Mutating an antibody Fv against a DUF371 domain-containing protein

The starting design was an antibody Fv that sat mostly on loops of its target, a DUF371 domain-containing protein from Thermococci. All structures and outcomes here were computed, and none was checked by experiment.

Target: MIKETIICYGHENVKATHRSTLEITKEDYLTPRGDCIICIKANKALKDLSDELKEALKKGKKIKIRIIVDDIVDELEAFGDERLSFESDVSMVIRKSDYVDGRTLAVKANKAAKDIKRELVEKLKNPGQKVIVEIIVE

Starting design: VH: QVQLQESGPGLVKPSQTLSLTCSFSGFSGYYNSLNFGWIRQPSGKGLEWLAHIDDFDKKNYNPSLKSRLTISKDTSKNQVSLKITSVTAADTAVYFCARLGHADLDFDSWGQGTLVTVSS VL: DIQMTQSTSSLSASVGDRVTITCRASQSIDERLNWYQQKPGKAVKLLIYWADTLESGVPSRFSGSGSGTDYTLTISSLQQEDFATYFCQQFLEPPVTFGQGTKLEIK

Structure prediction before any mutation:
Amino acid sequence: MIKETIICYGHENVKATHRSTLEITKEDYLTPRGDCIICIKANKALKDLSDELKEALKKGKKIKIRIIVDDIVDELEAFGDERLSFESDVSMVIRKSDYVDGRTLAVKANKAAKDIKRELVEKLKNPGQKVIVEIIVE
Amino acid sequence: QVQLQESGPGLVKPSQTLSLTCSFSGFSGYYNSLNFGWIRQPSGKGLEWLAHIDDFDKKNYNPSLKSRLTISKDTSKNQVSLKITSVTAADTAVYFCARLGHADLDFDSWGQGTLVTVSS
Amino acid sequence: DIQMTQSTSSLSASVGDRVTITCRASQSIDERLNWYQQKPGKAVKLLIYWADTLESGVPSRFSGSGSGTDYTLTISSLQQEDFATYFCQQFLEPPVTFGQGTKLEIK
Repeated sequence: MIKETIICYGHENVKATHRSTLEITKEDYLTPRGDCIICIKANKALKDLSDELKEALKKGKKIKIRIIVDDIVDELEAFGDERLSFESDVSMVIRKSDYVDGRTLAVKANKAAKDIKRELVEKLKNPGQKVIVEIIVE
Repeated sequence: QVQLQESGPGLVKPSQTLSLTCSFSGFSGYYNSLNFGWIRQPSGKGLEWLAHIDDFDKKNYNPSLKSRLTISKDTSKNQVSLKITSVTAADTAVYFCARLGHADLDFDSWGQGTLVTVSS
Repeated sequence: DIQMTQSTSSLSASVGDRVTITCRASQSIDERLNWYQQKPGKAVKLLIYWADTLESGVPSRFSGSGSGTDYTLTISSLQQEDFATYFCQQFLEPPVTFGQGTKLEIK
């Protein structure tokens, strides 16, 4: 079992309304146009992920992603892909499609930003709200 | 506001290499979202995707044309370029550059296009 | 390759009309479809992505629907600025392919 933990924070402009992607970023700002972003000021981006996790993802392994805000948890499933490059030192993007670029963490996800529990998203609109994101390979 | 402007030779002879340049400006500093592609449209016909390139120089080509295409990006000059080798009359088209949005393969900003004619 | 077919190449309508434009894929594309608007001498504009989701800044009179192989773009009350050519585009698998376009002309 491989487990990677990312810590990030909410922002008043979090909408989480994008239908096909979900994004976590190290950047410290968010405009209303960033509708795929669920949290900012992340302590890790793709480049910072462990080599063990990167190897599993390049083999196309199934992953579970847990988004934890206080006592509220939402989960999604997605897949790695052999085309993943893990080049971004700024962000990571989870996609419902199988499109891969230098920002892509995982593809064929069963949820995007729009699908995250609205109860959880309302908490994400608080700039001080701590968010724990876990990436799990079993 | 994002702006894209294509530049090309207008007329190219068969068997030569077609070179296209797209100048881009008006970006807000989201440099990891500056993915660009090229799409072409023969007169009175549909659109054909050619290639795209991301911020990390990862290149994706239409498989049917891959051996003839080279895409590149020079961010210091705010330019994206496309080369097509060994052109024929079938390569006569309006050529567009476009930005990929932060969603999947949605081309959310396009240039006006530039006509290239392949003729002897 | 997945072929995208827009069976109507030209459509005439009046301001205020409700207009429906259709697009058919050669195989199921599971809603991986975008719609674009093209006017002569102007940049192409993304209207709808993932079959039914409006791009930011697109008027609410535009809507998309469909599943499987059959998709539609609807303009609920046609405005003067909506006379243009409309293209669908699939992104289920490479190569990305477009329909031939439907030209919407003033009656």

Binder residues carry H: (heavy) or L: (light) and are numbered sequentially along each chain; target residues have no prefix. CDR-H2 lay against E87, S88, D101 and G102, while CDR-H3 reached H18, C36, R95, S97 and Y99. The light chain covered H18 to S20, with L:E31 and L:D52 both salt-bridged to R19. Each mutant was compared with the parent sequence, meaning the best design up to that point.

1. H:D54->R replaced a CDR-H2 aspartate that hydrogen-bonded to the G102 backbone and lay against the similarly charged D101. The mutant came out behind in the prediction and had no reliable pose. Charge reversal looked attractive on paper, but the short side chain and its hydrogen bond may have mattered more than the repulsion.

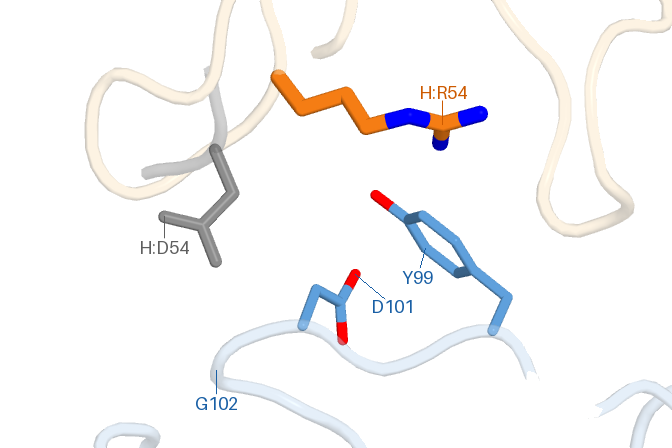
H:D54->R near Y99, D101 and G102, with the old side chain gray, the new one orange and target residues blue. Dashes in these pictures mark polar contacts in a single prediction; a bond that most other predictions lack is treated as absent in the text.

2. H:D54->K + L:Y49->Q changed the same aspartate and a framework tyrosine resting on H18. The pair was predicted to be deleterious, and the binder could not be placed with confidence. Either mutation could have been responsible, though mutant 1 suggested that a long cation fitted poorly at H:54.

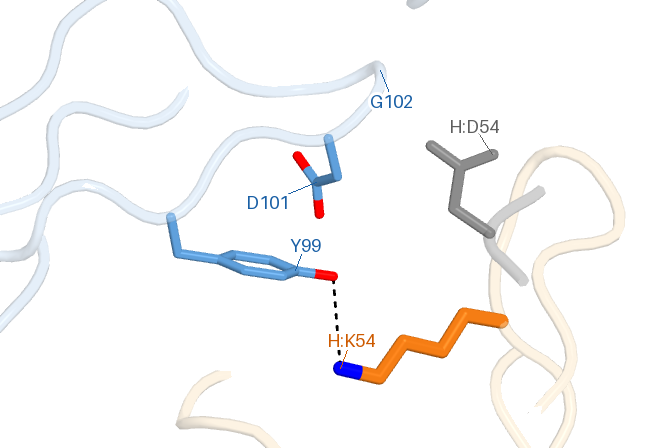
H:D54->K beside Y99, D101 and G102.

3. H:F56->V shrank a CDR-H2 residue lying against E87, S88 and G102. This was expected to help, and the mutant became the parent sequence. Valine still touched E87 and G102, so these loops probably accommodated a compact side chain more easily than a ring.

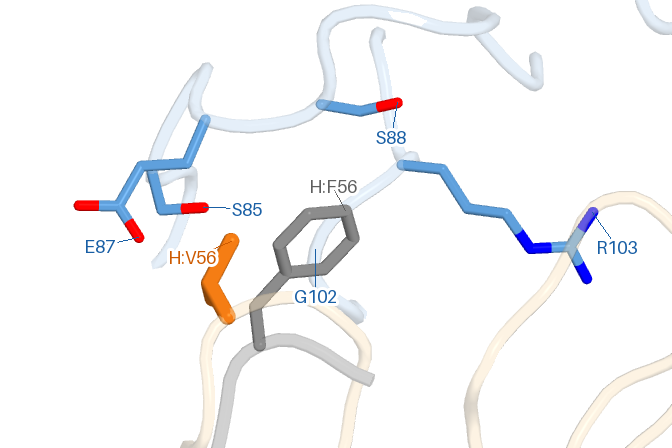
H:F56->V among S85, E87, S88, G102 and R103.

4. H:D104->Y removed a CDR-H3 aspartate that formed a salt bridge with R95, hydrogen-bonded to S97 and touched Y99. The prediction put it behind. No dependable pose emerged; a bulky ring may simply not have fitted this polar spot.

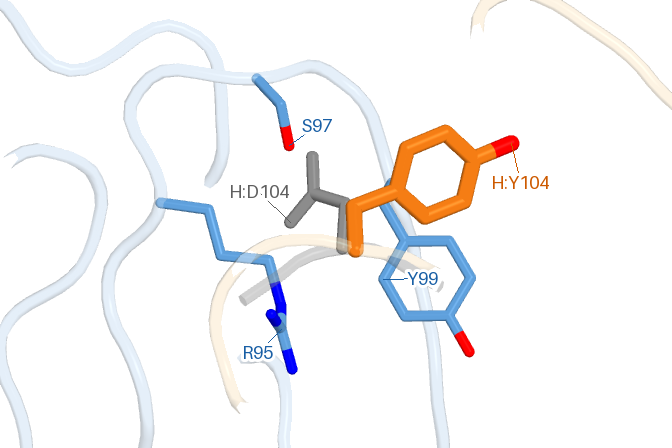
H:D104->Y with R95, S97 and Y99.

5. H:H102->Q + H:L105->W altered two CDR-H3 residues. The histidine had hydrogen-bonded to E23 and touched C36, and the leucine had leaned on Y99. The combination was predicted to be neutral and was not kept. Glutamine preserved those contacts and added H18 and T21, whereas tryptophan only grazed Y99, so a gain and a loss may have cancelled.

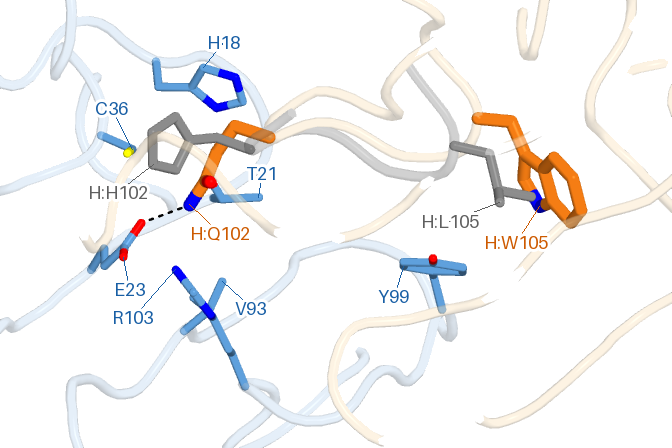
H:H102->Q + H:L105->W with H18, T21, E23, C36 and Y99.

6. H:K58->A + L:Y49->W trimmed a CDR-H2 lysine that brushed R83 and enlarged the framework tyrosine, which now hydrogen-bonded to H18. Together they were expected to hurt. Alanine made no lasting contact, and tryptophan lay against H18 and R19 without the hydrogen bond. Losing that bond was a plausible cost, but so was losing the lysine.

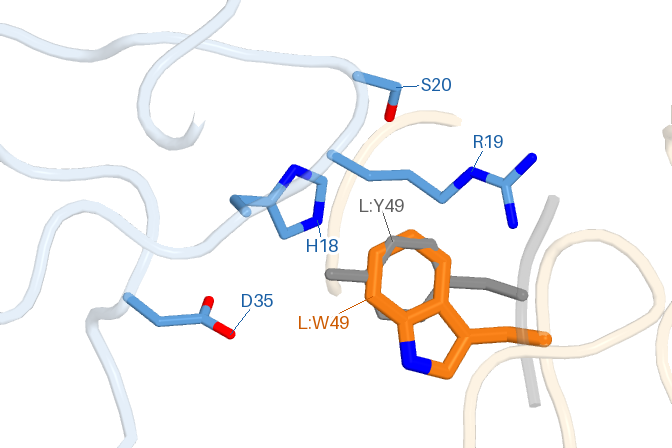
L:Y49->W next to H18, R19, S20 and D35.

7. H:N32->S + H:A103->I changed a CDR-H1 asparagine hydrogen-bonded to E23 and a CDR-H3 alanine that just reached H18, S20, T21 and R95. The mutant came out level in the prediction, so the parent sequence stayed. Isoleucine nestled against H18, T21, C36 and V93, while serine merely skimmed R103. The binder shifted, and H:D104 traded R95 and S97 for a hydrogen bond to H18. Better packing perhaps offset the lost polar contacts.

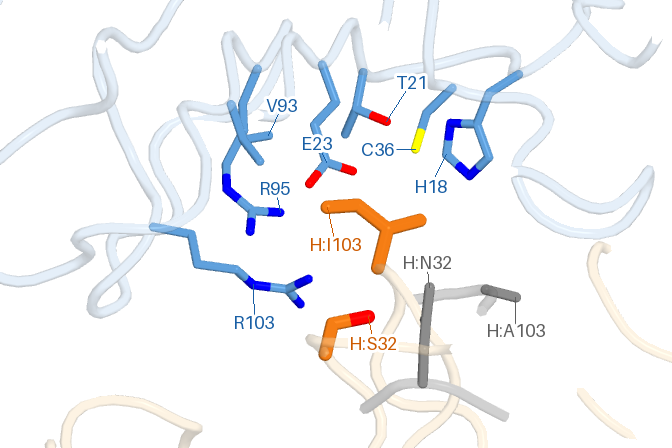
H:N32->S + H:A103->I near H18, T21, E23, C36 and V93, with the old binder overlaid on the new pose.

8. H:D104->I + L:W50->N replaced the aspartate paired with R95 and a CDR-L2 tryptophan covering S20 and S97. This mutant fell far behind in the prediction, with no trustworthy pose. Removing a charged contact and a broad aromatic surface together probably left this patch with too little support.

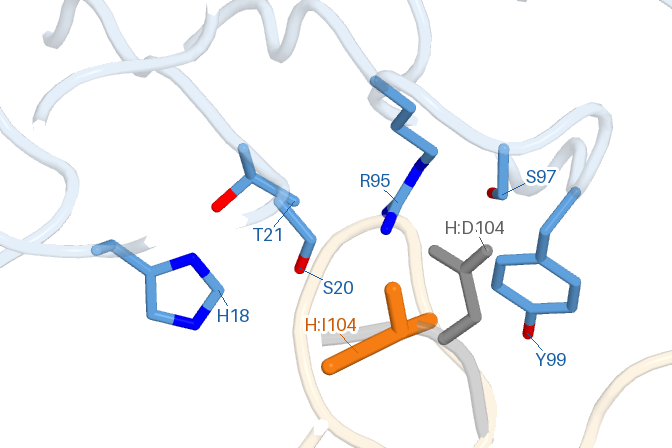
H:D104->I near H18, R95, S97 and Y99, with the mutant overlaid on the earlier pose.

9. H:A103->V added two methyl groups to the alanine loosely facing H18, S20, T21 and R95. It was predicted to be strongly beneficial and was carried forward. Valine packed against H18, T21, C36 and V93, and its backbone hydrogen-bonded to R95. H:Y30 and H:Y31 gained backbone hydrogen bonds to Y29, although H:D104 lost its bonds to R95 and S97. Filling a small, partly hydrophobic pocket apparently outweighed that loss. Isoleucine had reached the same pocket, so its extra bulk or the accompanying serine may have held mutant 7 back.

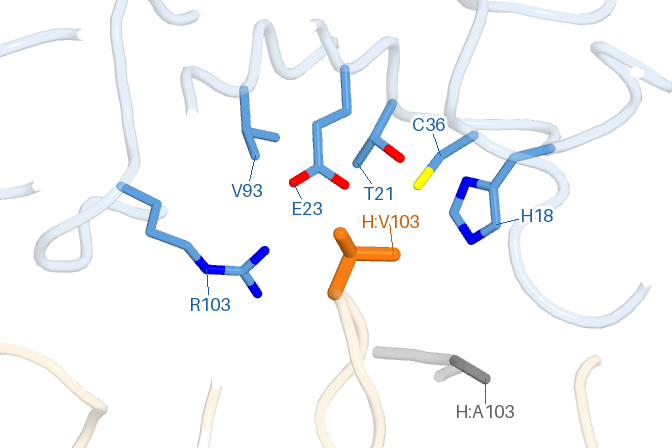
H:A103->V among H18, T21, C36 and V93, with the old binder overlaid on the new pose.

10. H:N32->D + L:R32->Y changed the CDR-H1 asparagine, by now hydrogen-bonded to E27, and a CDR-L1 arginine that hardly met S20. The pair came out ahead in the prediction and joined the parent sequence. Aspartate formed a salt bridge with R33, and tyrosine covered S20 and S97. H:Y30 picked up E27, V90 and S91, while L:D52 lost its salt bridge to R19. Charge pairing and aromatic packing could both have contributed, but neither was tested alone.

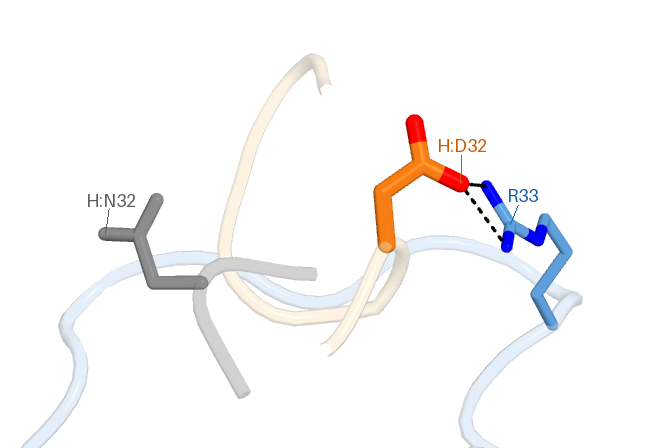
H:N32->D beside R33, with the old binder overlaid on the new pose.

11. H:D55->E + H:V56->F lengthened a CDR-H2 acid salt-bridged to R103 and restored the ring where valine touched E87, S88 and G102. The predicted effect was deleterious. Glutamate kept the salt bridge and phenylalanine additionally reached R103, so the contacts offered no clear explanation.

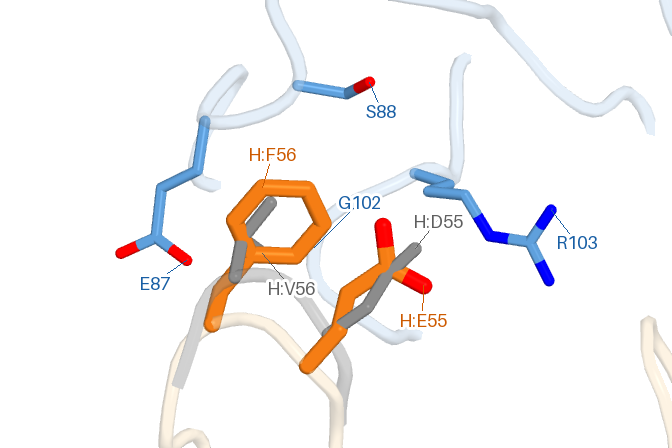
H:D55->E + H:V56->F with E87, S88, G102 and R103.

12. H:V56->F + H:N60->Y combined that reversion with replacement of a CDR-H2 asparagine at the fringe of Y99 and V100. The mutant was expected to hurt binding. Tyrosine lay against Y99 and D101 and hydrogen-bonded to the V100 backbone, but H:K58 lost V100. Phenylalanine again reached R103, and its presence left the tyrosine's own effect unclear.

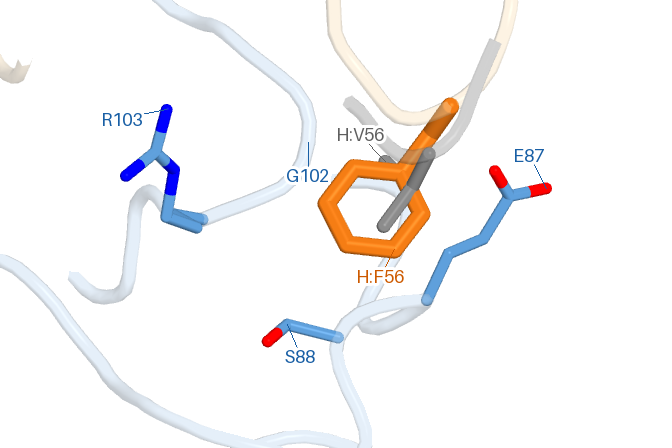
H:V56->F facing E87, S88, G102 and R103.

13. H:N60->A + H:H102->Y changed the same peripheral asparagine and the CDR-H3 histidine, now hydrogen-bonded to E23 and R103. In the prediction it finished behind. Alanine made no stable contact, while tyrosine kept both bonds and added packing on E23, C36 and R103. H:Y30 gained T31 but lost contacts with E23, E27 and Y29, hinting that the larger ring disturbed CDR-H1.

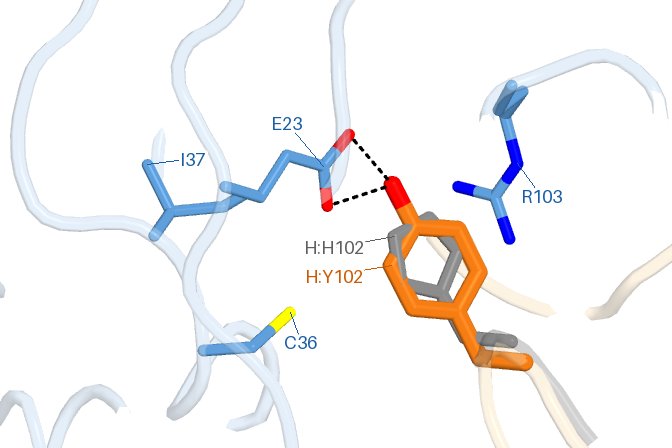
H:H102->Y with E23, C36, I37 and R103.

14. H:V56->F alone replaced the valine lying on E87, S88 and G102. It was predicted to be deleterious, in agreement with mutant 3. The ring added contact with R103, and H:D55 lost its salt bridge to that residue. Crowding was a possible cause, and could also have affected mutants 11 and 12, even though the bridge survived there.

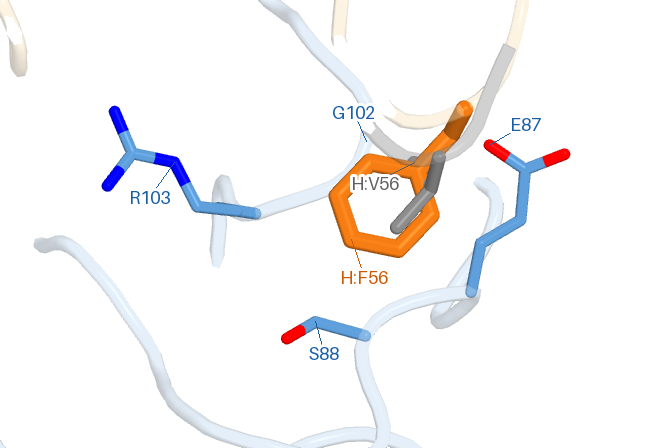
H:V56->F against E87, S88, G102 and R103.

15. H:D106->N + L:P94->L neutralized a CDR-H3 aspartate with no persistent target contact and replaced a CDR-L3 proline resting on Y99. The pair was expected to help and was kept. Leucine still rested on Y99, and asparagine stayed off the target. The contacts did not explain the gain or show which mutation supplied it.

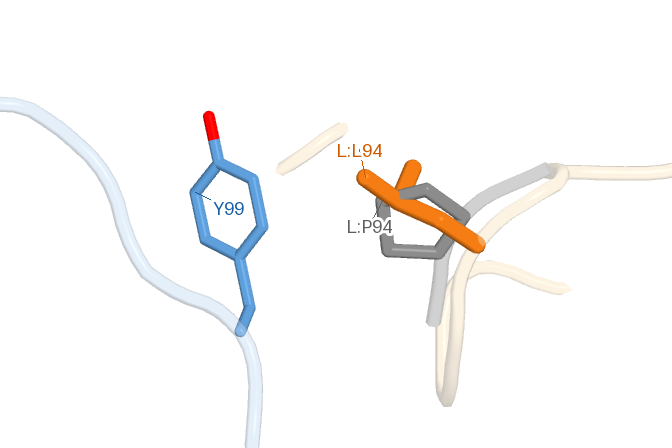
L:P94->L beside Y99.

Mutant 15 was the best design overall, far ahead of the start in the prediction and with a confidently modelled interface. It carried H:N32->D + H:F56->V + H:A103->V + H:D106->N + L:R32->Y + L:P94->L.

Final design: VH: QVQLQESGPGLVKPSQTLSLTCSFSGFSGYYDSLNFGWIRQPSGKGLEWLAHIDDVDKKNYNPSLKSRLTISKDTSKNQVSLKITSVTAADTAVYFCARLGHVDLNFDSWGQGTLVTVSS VL: DIQMTQSTSSLSASVGDRVTITCRASQSIDEYLNWYQQKPGKAVKLLIYWADTLESGVPSRFSGSGSGTDYTLTISSLQQEDFATYFCQQFLELPVTFGQGTKLEIK

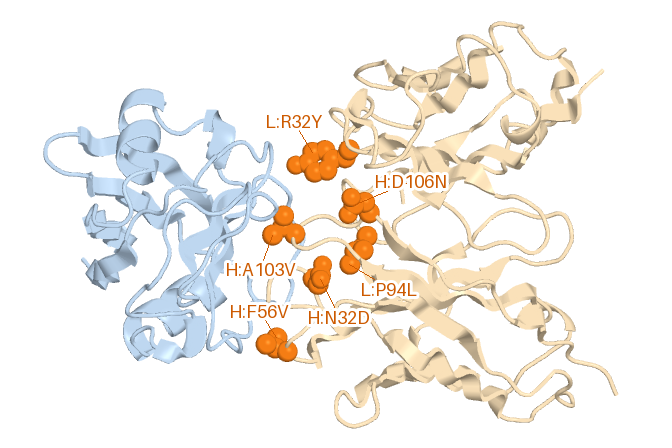
The final complex, with the target pale blue, the binder pale orange and side chains that differ from the start as orange spheres.

The predictions most clearly favored compact hydrophobic side chains at two positions: valine at H:103, in the pocket formed by H18, T21, C36 and V93, and valine at H:56, against E87, S88 and G102. They also favored two pairs: an acid at H:32 facing R33 with an aromatic at L:32 over S20 and S97, and H:N106 with L:L94. Around these, H:Y30 and H:Y31 covered the Y29 loop, H:H102 hydrogen-bonded to E23 and R103, L:E31 and L:W50 held R19, and H:H52 and H:L105 met Y99.

The predictions argued against long cations at H:54, despite the nearby D101, and against phenylalanine at H:56 or bulky, uncharged replacements for H:D104. Mutations at L:Y49 and L:W50, and tyrosine at H:102, also fared poorly, though they were tried only in pairs. Several mutants added contacts and still came out behind, so matching side-chain size to the site seemed to matter more than touching more of the target.